The target is a DUF7344 domain-containing protein from Halalkalicoccus jeotgali: MATISEEVRTMSEADIETELSLSDIYMLLSNERRLIVIELLARDRSEWDKRDLARELVTRTKGEGHSYSDYQNAHVSLIQTHLPKLRDHGVIRAGGDGERRLDPISPGPAFDLVLNAKNGAALAMSAERALGEGKTGESA

The starting binder is a nanobody: DVQLQASGGGSVQAGGSLRLSCVASQNLFSFIREGWYRQVPGSQRERVALISDYWTSYAGSVEGRFTISRDNAKNSIYLQMNNLKPEDSAVYYCRAGSDNSYWGQGTQVTVSS

Structure prediction before any mutation:
């Protein structure tokens, strides 16, 4: 009876361990657009399409006054760079068929690992700011 | 918990119009996006229209015919459906969500040719 449960758990854990190193996590978290995509999917874990992600991305980076060219740049960067990187590392599930369609987009098996790494870094940064303010007045 | 109540469904001839309403029990601004989905028996729910603070998006099959809107003062979202076709017949559900999706009870839309 535990065999099916063990097989699913073992395969998922092995996939994560064999495909995602600490260096991979740093690379994935090194880009503002990828950080925003991860946050959007954390805020609403249902399926997204790439146009909606691009619309949210451009608004969060350029504001409401962004141009259509800004939207196009965000959309192209998602298609050509960011969604493939996230998918290839198991952070998202994207598309059904090859590289051409990346919709629908949803959290993948490594999503929570990478989200937790992101949140841990944010927590550490907050603790460092509080320590710096209390100790040195450096940010005064 | 957020409660959503959908209404406005009914029967209409092809080419007709209907307006769906969904009222939430609390403010919708805490959700990143809200919208309408539809389901034909035996199929998965499919996205129809979504709205956020600064954009709307539509399934290709309804673009140009359906318009989603939101009234935050009334905690409501709406779907104006024009030029209805028999293939638009479904149960329509409103959704607001995070990692916990909140769904309305559904409202039947039936379009006869």

The site spans target residues Leu40 to Glu64, with helical stretches on either side of a loop. It is rich in acids, including Asp44, Asp49, Asp52 and Glu56, but also offers the positive Arg43 and Arg55 and the nonpolar surfaces of Leu40 and Trp48. The nanobody meets it with its binding loops, CDR1, CDR2 and CDR3, and with Arg47 of its framework. Residues are numbered sequentially along each chain, without an antibody numbering scheme.

However plausible they look, all the structures and binding effects here are computed, not measured. Each design is made from, and compared with, the best so far, called the parent.

The first design has methionine in place of Phe31 in CDR1 and glutamate in place of Asp99 in CDR3, and it underperforms in silico. Phe31 has no stable contact in the parent, and Asp99 only grazes the target's Arg43 and Arg45. The mutant cannot be placed reliably on the target, a result these sparse contacts do not explain.

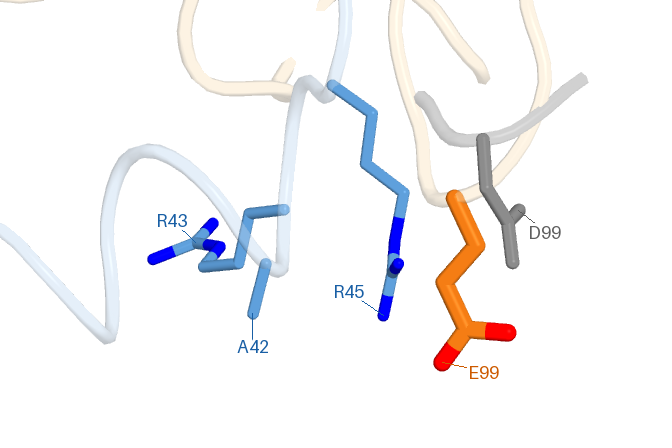
Glutamate (orange, new) in place of Asp99 (gray, old), with the target's Ala42, Arg43 and Arg45 in blue. Only one of the repeated predictions is pictured each time, with dashes for its possible hydrogen bonds; a bond that most other predictions lack is treated as absent in the text.

With glycine in place of Arg33 in CDR1, the nanobody is predicted to bind far worse. The arginine forms a salt bridge with the target's Asp44, hydrogen-bonds to its Ser46 and the backbone of Glu47, and rests against Trp48. Glycine has no side chain to do this work, which probably explains why no dependable binding pose emerges.

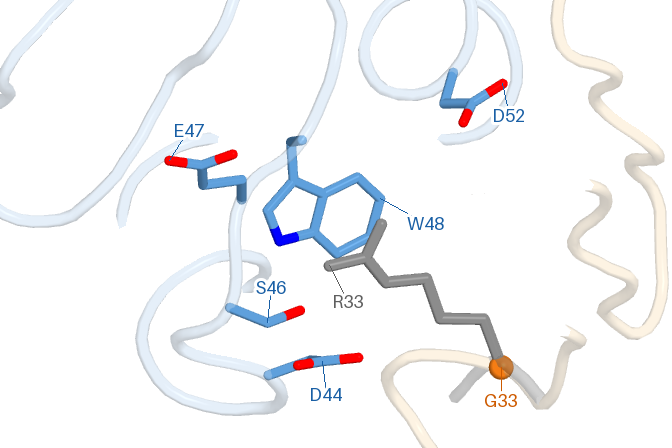
Glycine in place of Arg33, overlaid on the parent's pose beside target Asp44, Ser46 and Trp48.

Histidine in place of Ile32 in CDR1, together with glycine in place of Tyr54 in CDR2, is far inferior by the score. Ile32 normally nestles among the target's Leu40, Arg43 and Trp48, while Tyr54 lies against its Thr59 and Glu64. The mutant's placement is uncertain. A polar ring may suit the greasy patch poorly, or glycine may loosen CDR2.

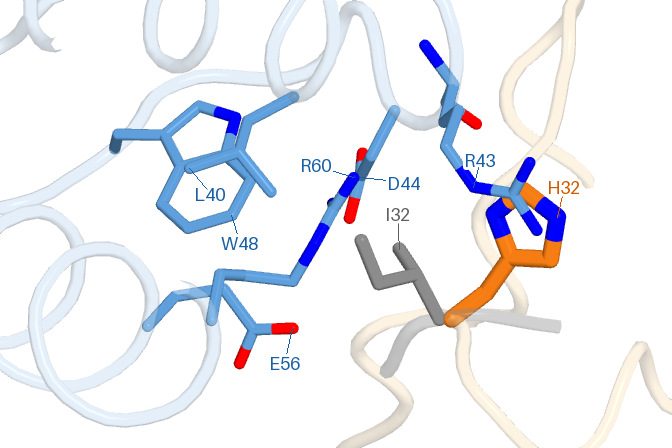
Histidine in place of Ile32, near target Leu40, Arg43 and Trp48.

Arginine in place of Ser30 in CDR1 and alanine in place of Gly97 in CDR3 are predicted to improve binding, and this design becomes the parent. Ala97 packs against the target's Asp44, which glycine only brushed. Nearby, binder Ser98 gains a hydrogen bond and Asp99 a salt bridge to the target's Arg43. Arg30 merely skims that residue, where Ser30 made a backbone hydrogen bond, and binder Arg47 loses its salt bridge to target Asp52. A better-seated CDR3 is a plausible cause, though neither mutation is tested alone.

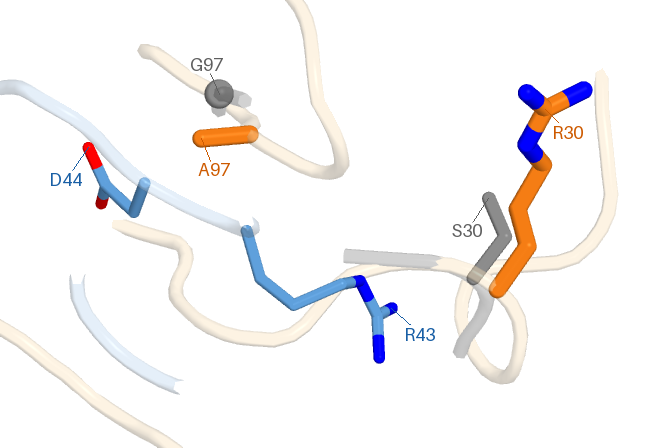
Alanine in place of Gly97 and arginine in place of Ser30, with target Arg43 and Asp44.

The next design, with tryptophan in place of Ile32 and histidine in place of Tyr54, underperforms badly in silico. The parent's packing against target Leu40 and Arg43, and against Thr59 and Glu64, gives way to an unreliable pose. Tryptophan may be too bulky for isoleucine's niche, but the histidine could also contribute.

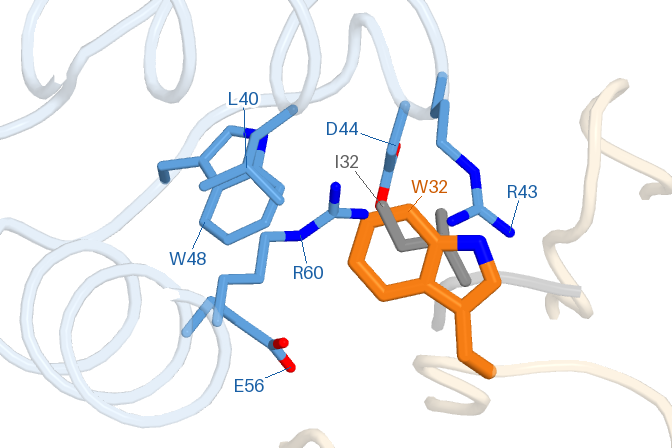
Tryptophan in place of Ile32, among target Leu40, Arg43 and Trp48.

Valine in place of Leu50 and asparagine in place of Tyr54, both in CDR2, are predicted to impair binding severely. Leu50 scarcely reaches the target's Asp52, whereas Tyr54 sits against its Thr59 and Glu64. Without a trustworthy model of the new complex, this design alone cannot show which mutation matters.

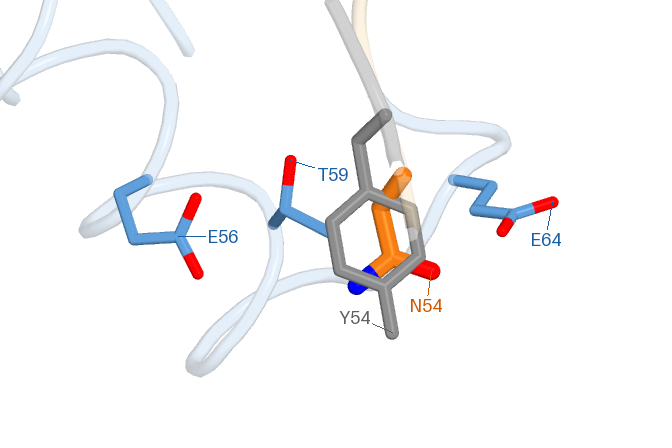
Asparagine in place of Tyr54, near target Glu56, Thr59 and Glu64.

A design with glycine in place of Arg30 and valine in place of Tyr54 is much inferior by the score. Arg30 had only a glancing contact with target Arg43, Tyr54 leaned on target Thr59 and Glu64, and the mutant finds no convincing fit. Flexible glycine or branched valine might alter the shape of its loop.

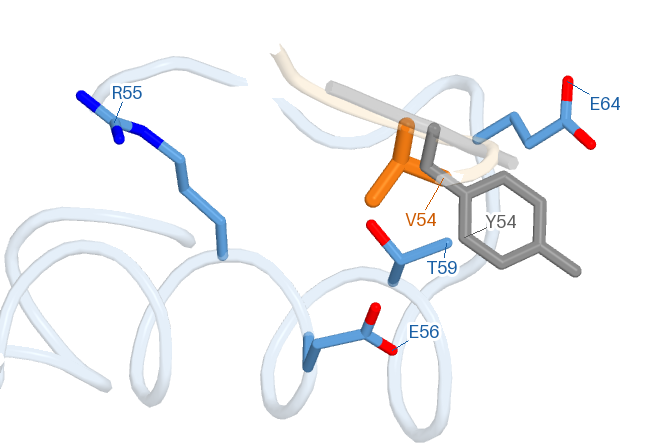
Valine in place of Tyr54, overlaid on the parent's pose beside target Thr59 and Glu64.

Leucine in place of Arg33 gives a nanobody predicted to bind much worse. Its position on the target is unresolved. Leucine could in principle cover the target's Trp48, but it offers no charge for Asp44 and no side-chain hydrogen bonds for Ser46 or Glu47, suggesting that nonpolar bulk is not enough here.

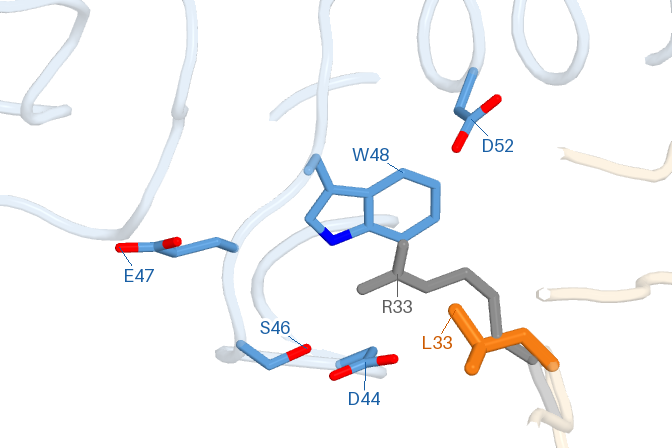
Leucine in place of Arg33, set on the parent's pose with target Asp44, Ser46 and Trp48.

Pairing threonine in place of Arg33 with glycine in place of Asp99 underperforms by a wide margin in silico. The mutations remove the side chains that pair with the target's neighboring opposite charges, Asp44 and Arg43, and no credible pose remains. Lost charge complementarity is a likely reason, though each mutation's share is unknown.

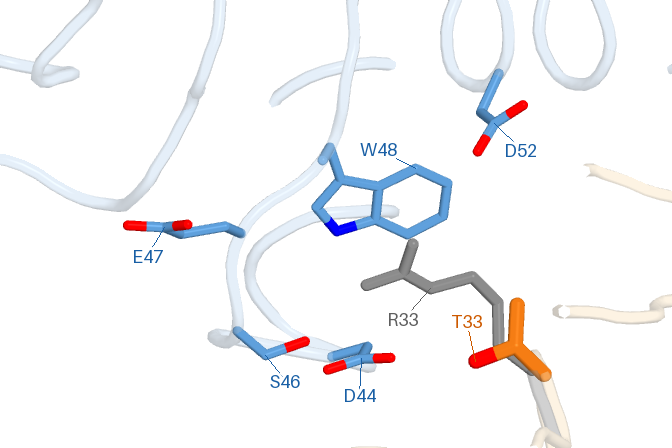
Threonine in place of Arg33, overlaid on the parent's pose near target Asp44 and Ser46.

With phenylalanine in place of Leu50 and asparagine in place of Tyr54, predicted binding is about unchanged, and the parent stays. Phe50 grazes the target's Asp52 as leucine did, and Asn54 takes over the packing against its Thr59 and Glu64. The earlier Asn54 design differs only in having valine at position 50. Alongside Asn54, at least, that position seems to need a larger side chain, perhaps to support the nanobody's own structure.

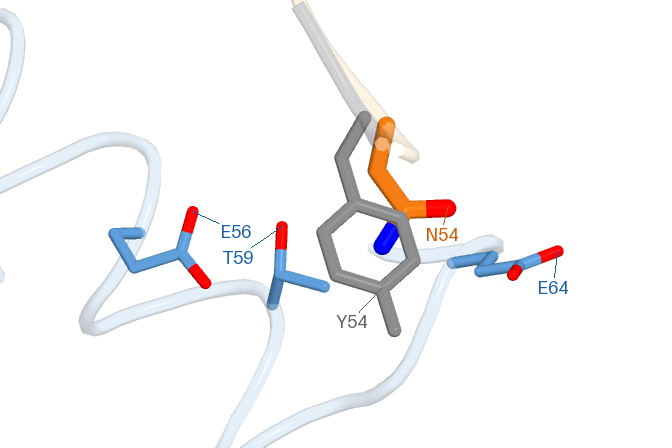
Asparagine in place of Tyr54, with target Glu56, Thr59 and Glu64.

Aspartate in place of Phe29 in CDR1, combined with serine in place of Asp53 in CDR2, outperforms the parent in silico, and both are carried forward. Neither position holds a lasting contact with the target before or after, but binder Thr56 gains a backbone hydrogen bond to target Arg55. The benefit may be indirect, through loop shape, and cannot be assigned to either mutation.

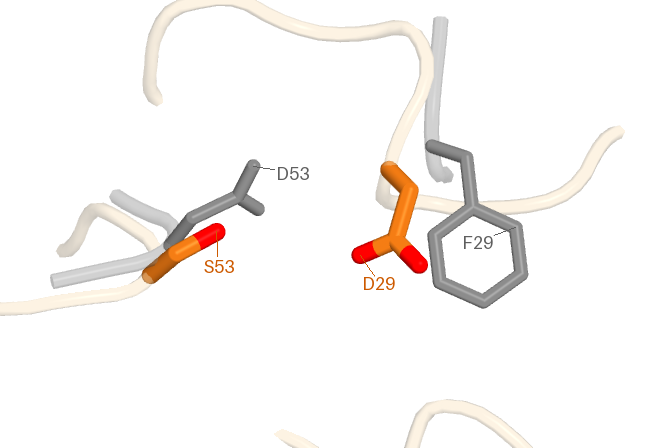
Aspartate in place of Phe29 and serine in place of Asp53, with no target residue close enough to draw.

Isoleucine in place of Arg33 plus glycine in place of Asp99 is predicted to impair binding greatly. The complex can no longer be modelled with confidence. As with the threonine and glycine pair, neither new residue can keep the salt bridges to the target's Asp44 and Arg43, which probably accounts for the similar result.

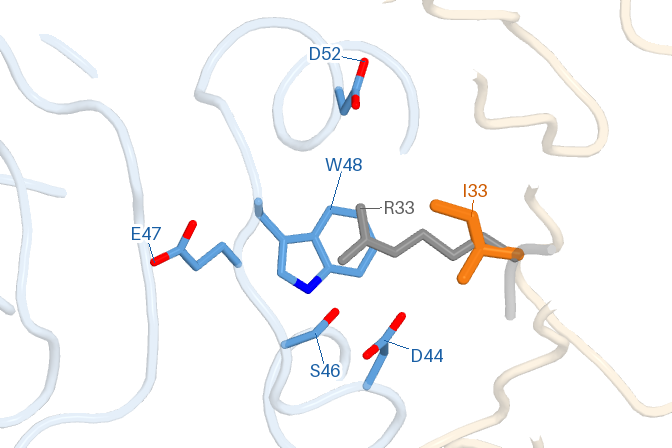
Isoleucine in place of Arg33, set on the parent's pose beside target Asp44 and Trp48.

Tryptophan in place of Arg95 in CDR3 is far inferior by the score. Arg95 forms a salt bridge with the target's Asp44 and a hydrogen bond with its Ser46, while tryptophan simply rests against Ser46. The binder also loses the side-chain links from Ser98 and Asp99 to target Arg43, and the bond from Thr56 to target Arg55. A restored salt bridge from binder Arg47 to target Asp52 and a backbone bond from binder Ser98 to target Asp44 apparently cannot compensate.

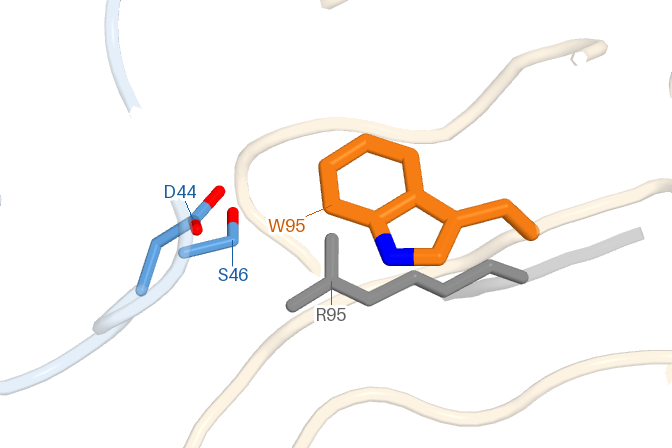
Tryptophan in place of Arg95, next to target Asp44 and Ser46.

Carrying isoleucine in place of Arg33 and proline in place of Thr56 in CDR2, the next design is predicted to bind far worse. It settles into no clear pose. Isoleucine cannot make arginine's polar bonds to the target loop, and proline may distort the backbone that bonds to target Arg55.

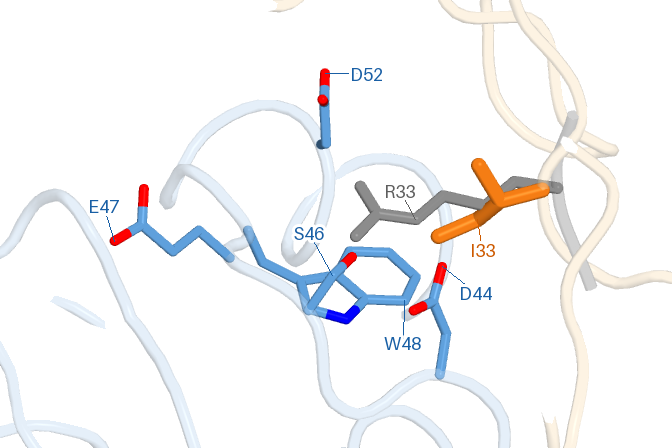
Isoleucine in place of Arg33, overlaid on the parent's pose with target Asp44, Ser46 and Glu47.

Isoleucine in place of Arg33 with alanine in place of Tyr54 underperforms heavily in silico. The design gives up arginine's hold around target Asp44 and the ring lying against target Thr59 and Glu64, and its placement is doubtful. Earlier single mutations suggest that losing Arg33 could be enough to explain this.

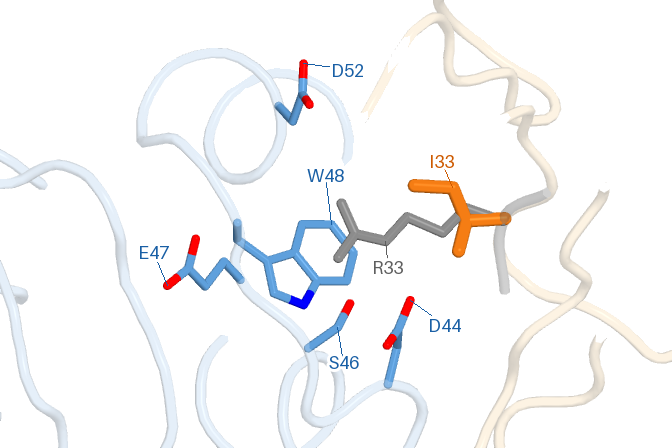
Isoleucine in place of Arg33, laid on the parent's pose near target Asp44, Trp48 and Asp52.

On its own, alanine in place of Tyr54 is superior by the score, making this the new parent. Alanine still packs against the target's Thr59 and Glu64, while binder Trp55 stops packing against target Glu56 but keeps its hydrogen bond there. These contacts do not explain the gain. The ring appears dispensable, however, which points to Ile33 as the previous design's problem.

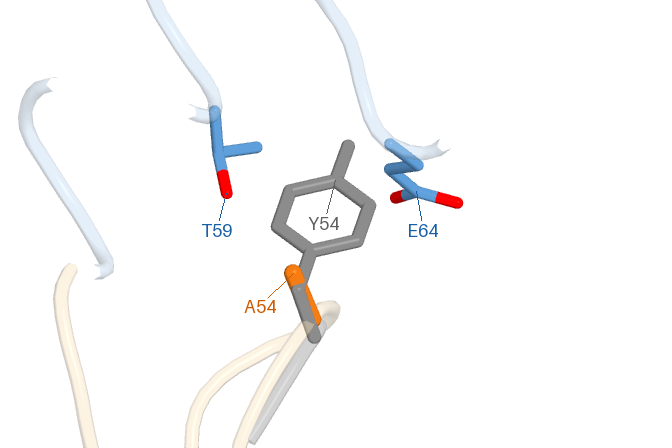
Alanine in place of Tyr54, beside target Thr59 and Glu64.

Threonine in place of Arg33 is predicted to impair binding. Threonine hydrogen-bonds to the target's Asp44, but the salt bridge and the contacts with its Ser46, Glu47 and Trp48 disappear. Binder Ile32 also leaves target Leu40 and Thr56 releases target Arg55, although Trp55 packs against target Glu56 again. A short, neutral hydroxyl side chain seems only a partial substitute for arginine.

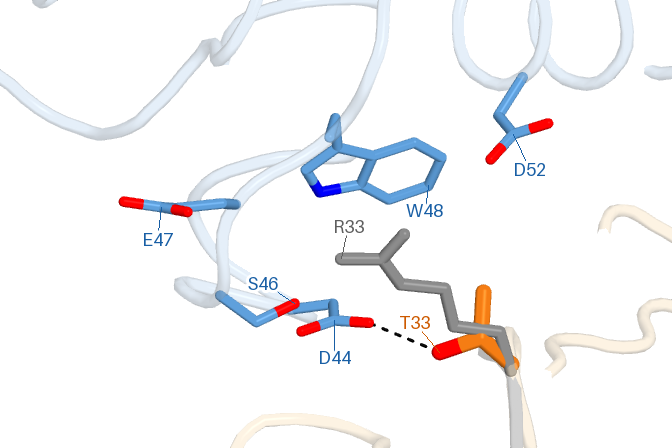
Threonine in place of Arg33, with target Asp44, Ser46, Glu47 and Trp48.

Threonine in place of Arg33 together with asparagine in place of Ser57 in CDR2 underperforms the parent sharply in silico. Ser57 ordinarily hydrogen-bonds to the target's Asp52. Threonine alone retained a pose and this pair has no reliable one, so asparagine appears to add harm, perhaps by fitting poorly where the smaller serine sat.

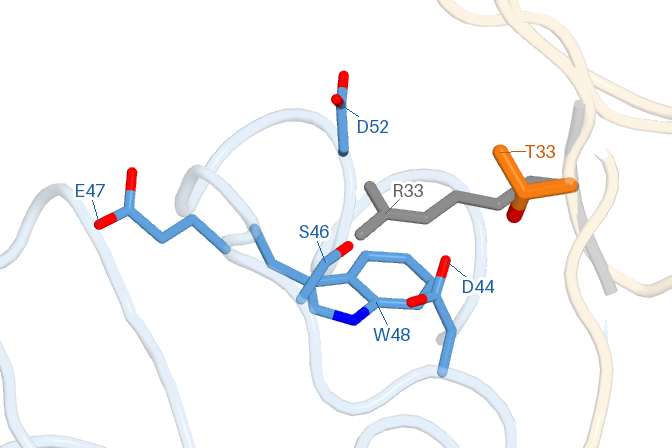
Threonine in place of Arg33, set on the parent's pose near target Asp44, Trp48 and Asp52.

The best design overall is the one that introduced Ala54 alone, and it is predicted to bind far better than the start, with a confidently modelled interface. It carries Asp29, Arg30, Ser53, Ala54 and Ala97: DVQLQASGGGSVQAGGSLRLSCVASQNLDRFIREGWYRQVPGSQRERVALISSAWTSYAGSVEGRFTISRDNAKNSIYLQMNNLKPEDSAVYYCRAASDNSYWGQGTQVTVSS

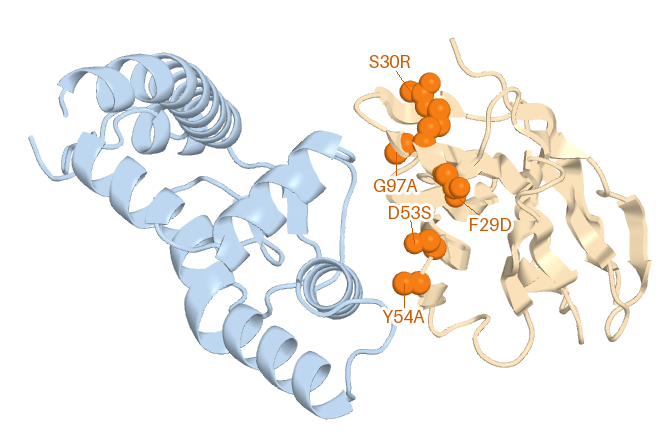
The final complex, with the target pale blue, the binder pale orange and the side chains that differ from the start as orange spheres.

Above all, the predictions favor arginines at binder positions 33 and 95, whose long, positive side chains reach the target's Asp44 and Ser46. Next door, target Arg43 is met by the binder's acidic Asp99, polar Ser98 and the backbone of Arg30, with compact nonpolar Ile32 and Ala97 packing alongside.

In CDR2, the favored design lays Trp55 across target Asp52 and Arg55 and keeps a small hydroxyl, Ser57, bonded to that aspartate. Alanine suffices at binder position 54. Positions with little or no contact deserve attention too, since Asp29 and Ser53 are favored as a pair.

The predictions argue most clearly against trading Arg33 or Arg95 for a neutral residue. More tentatively, because these mutations came with others, they disfavor rings at position 32, valine at 50, asparagine at 57 and replacing Asp99.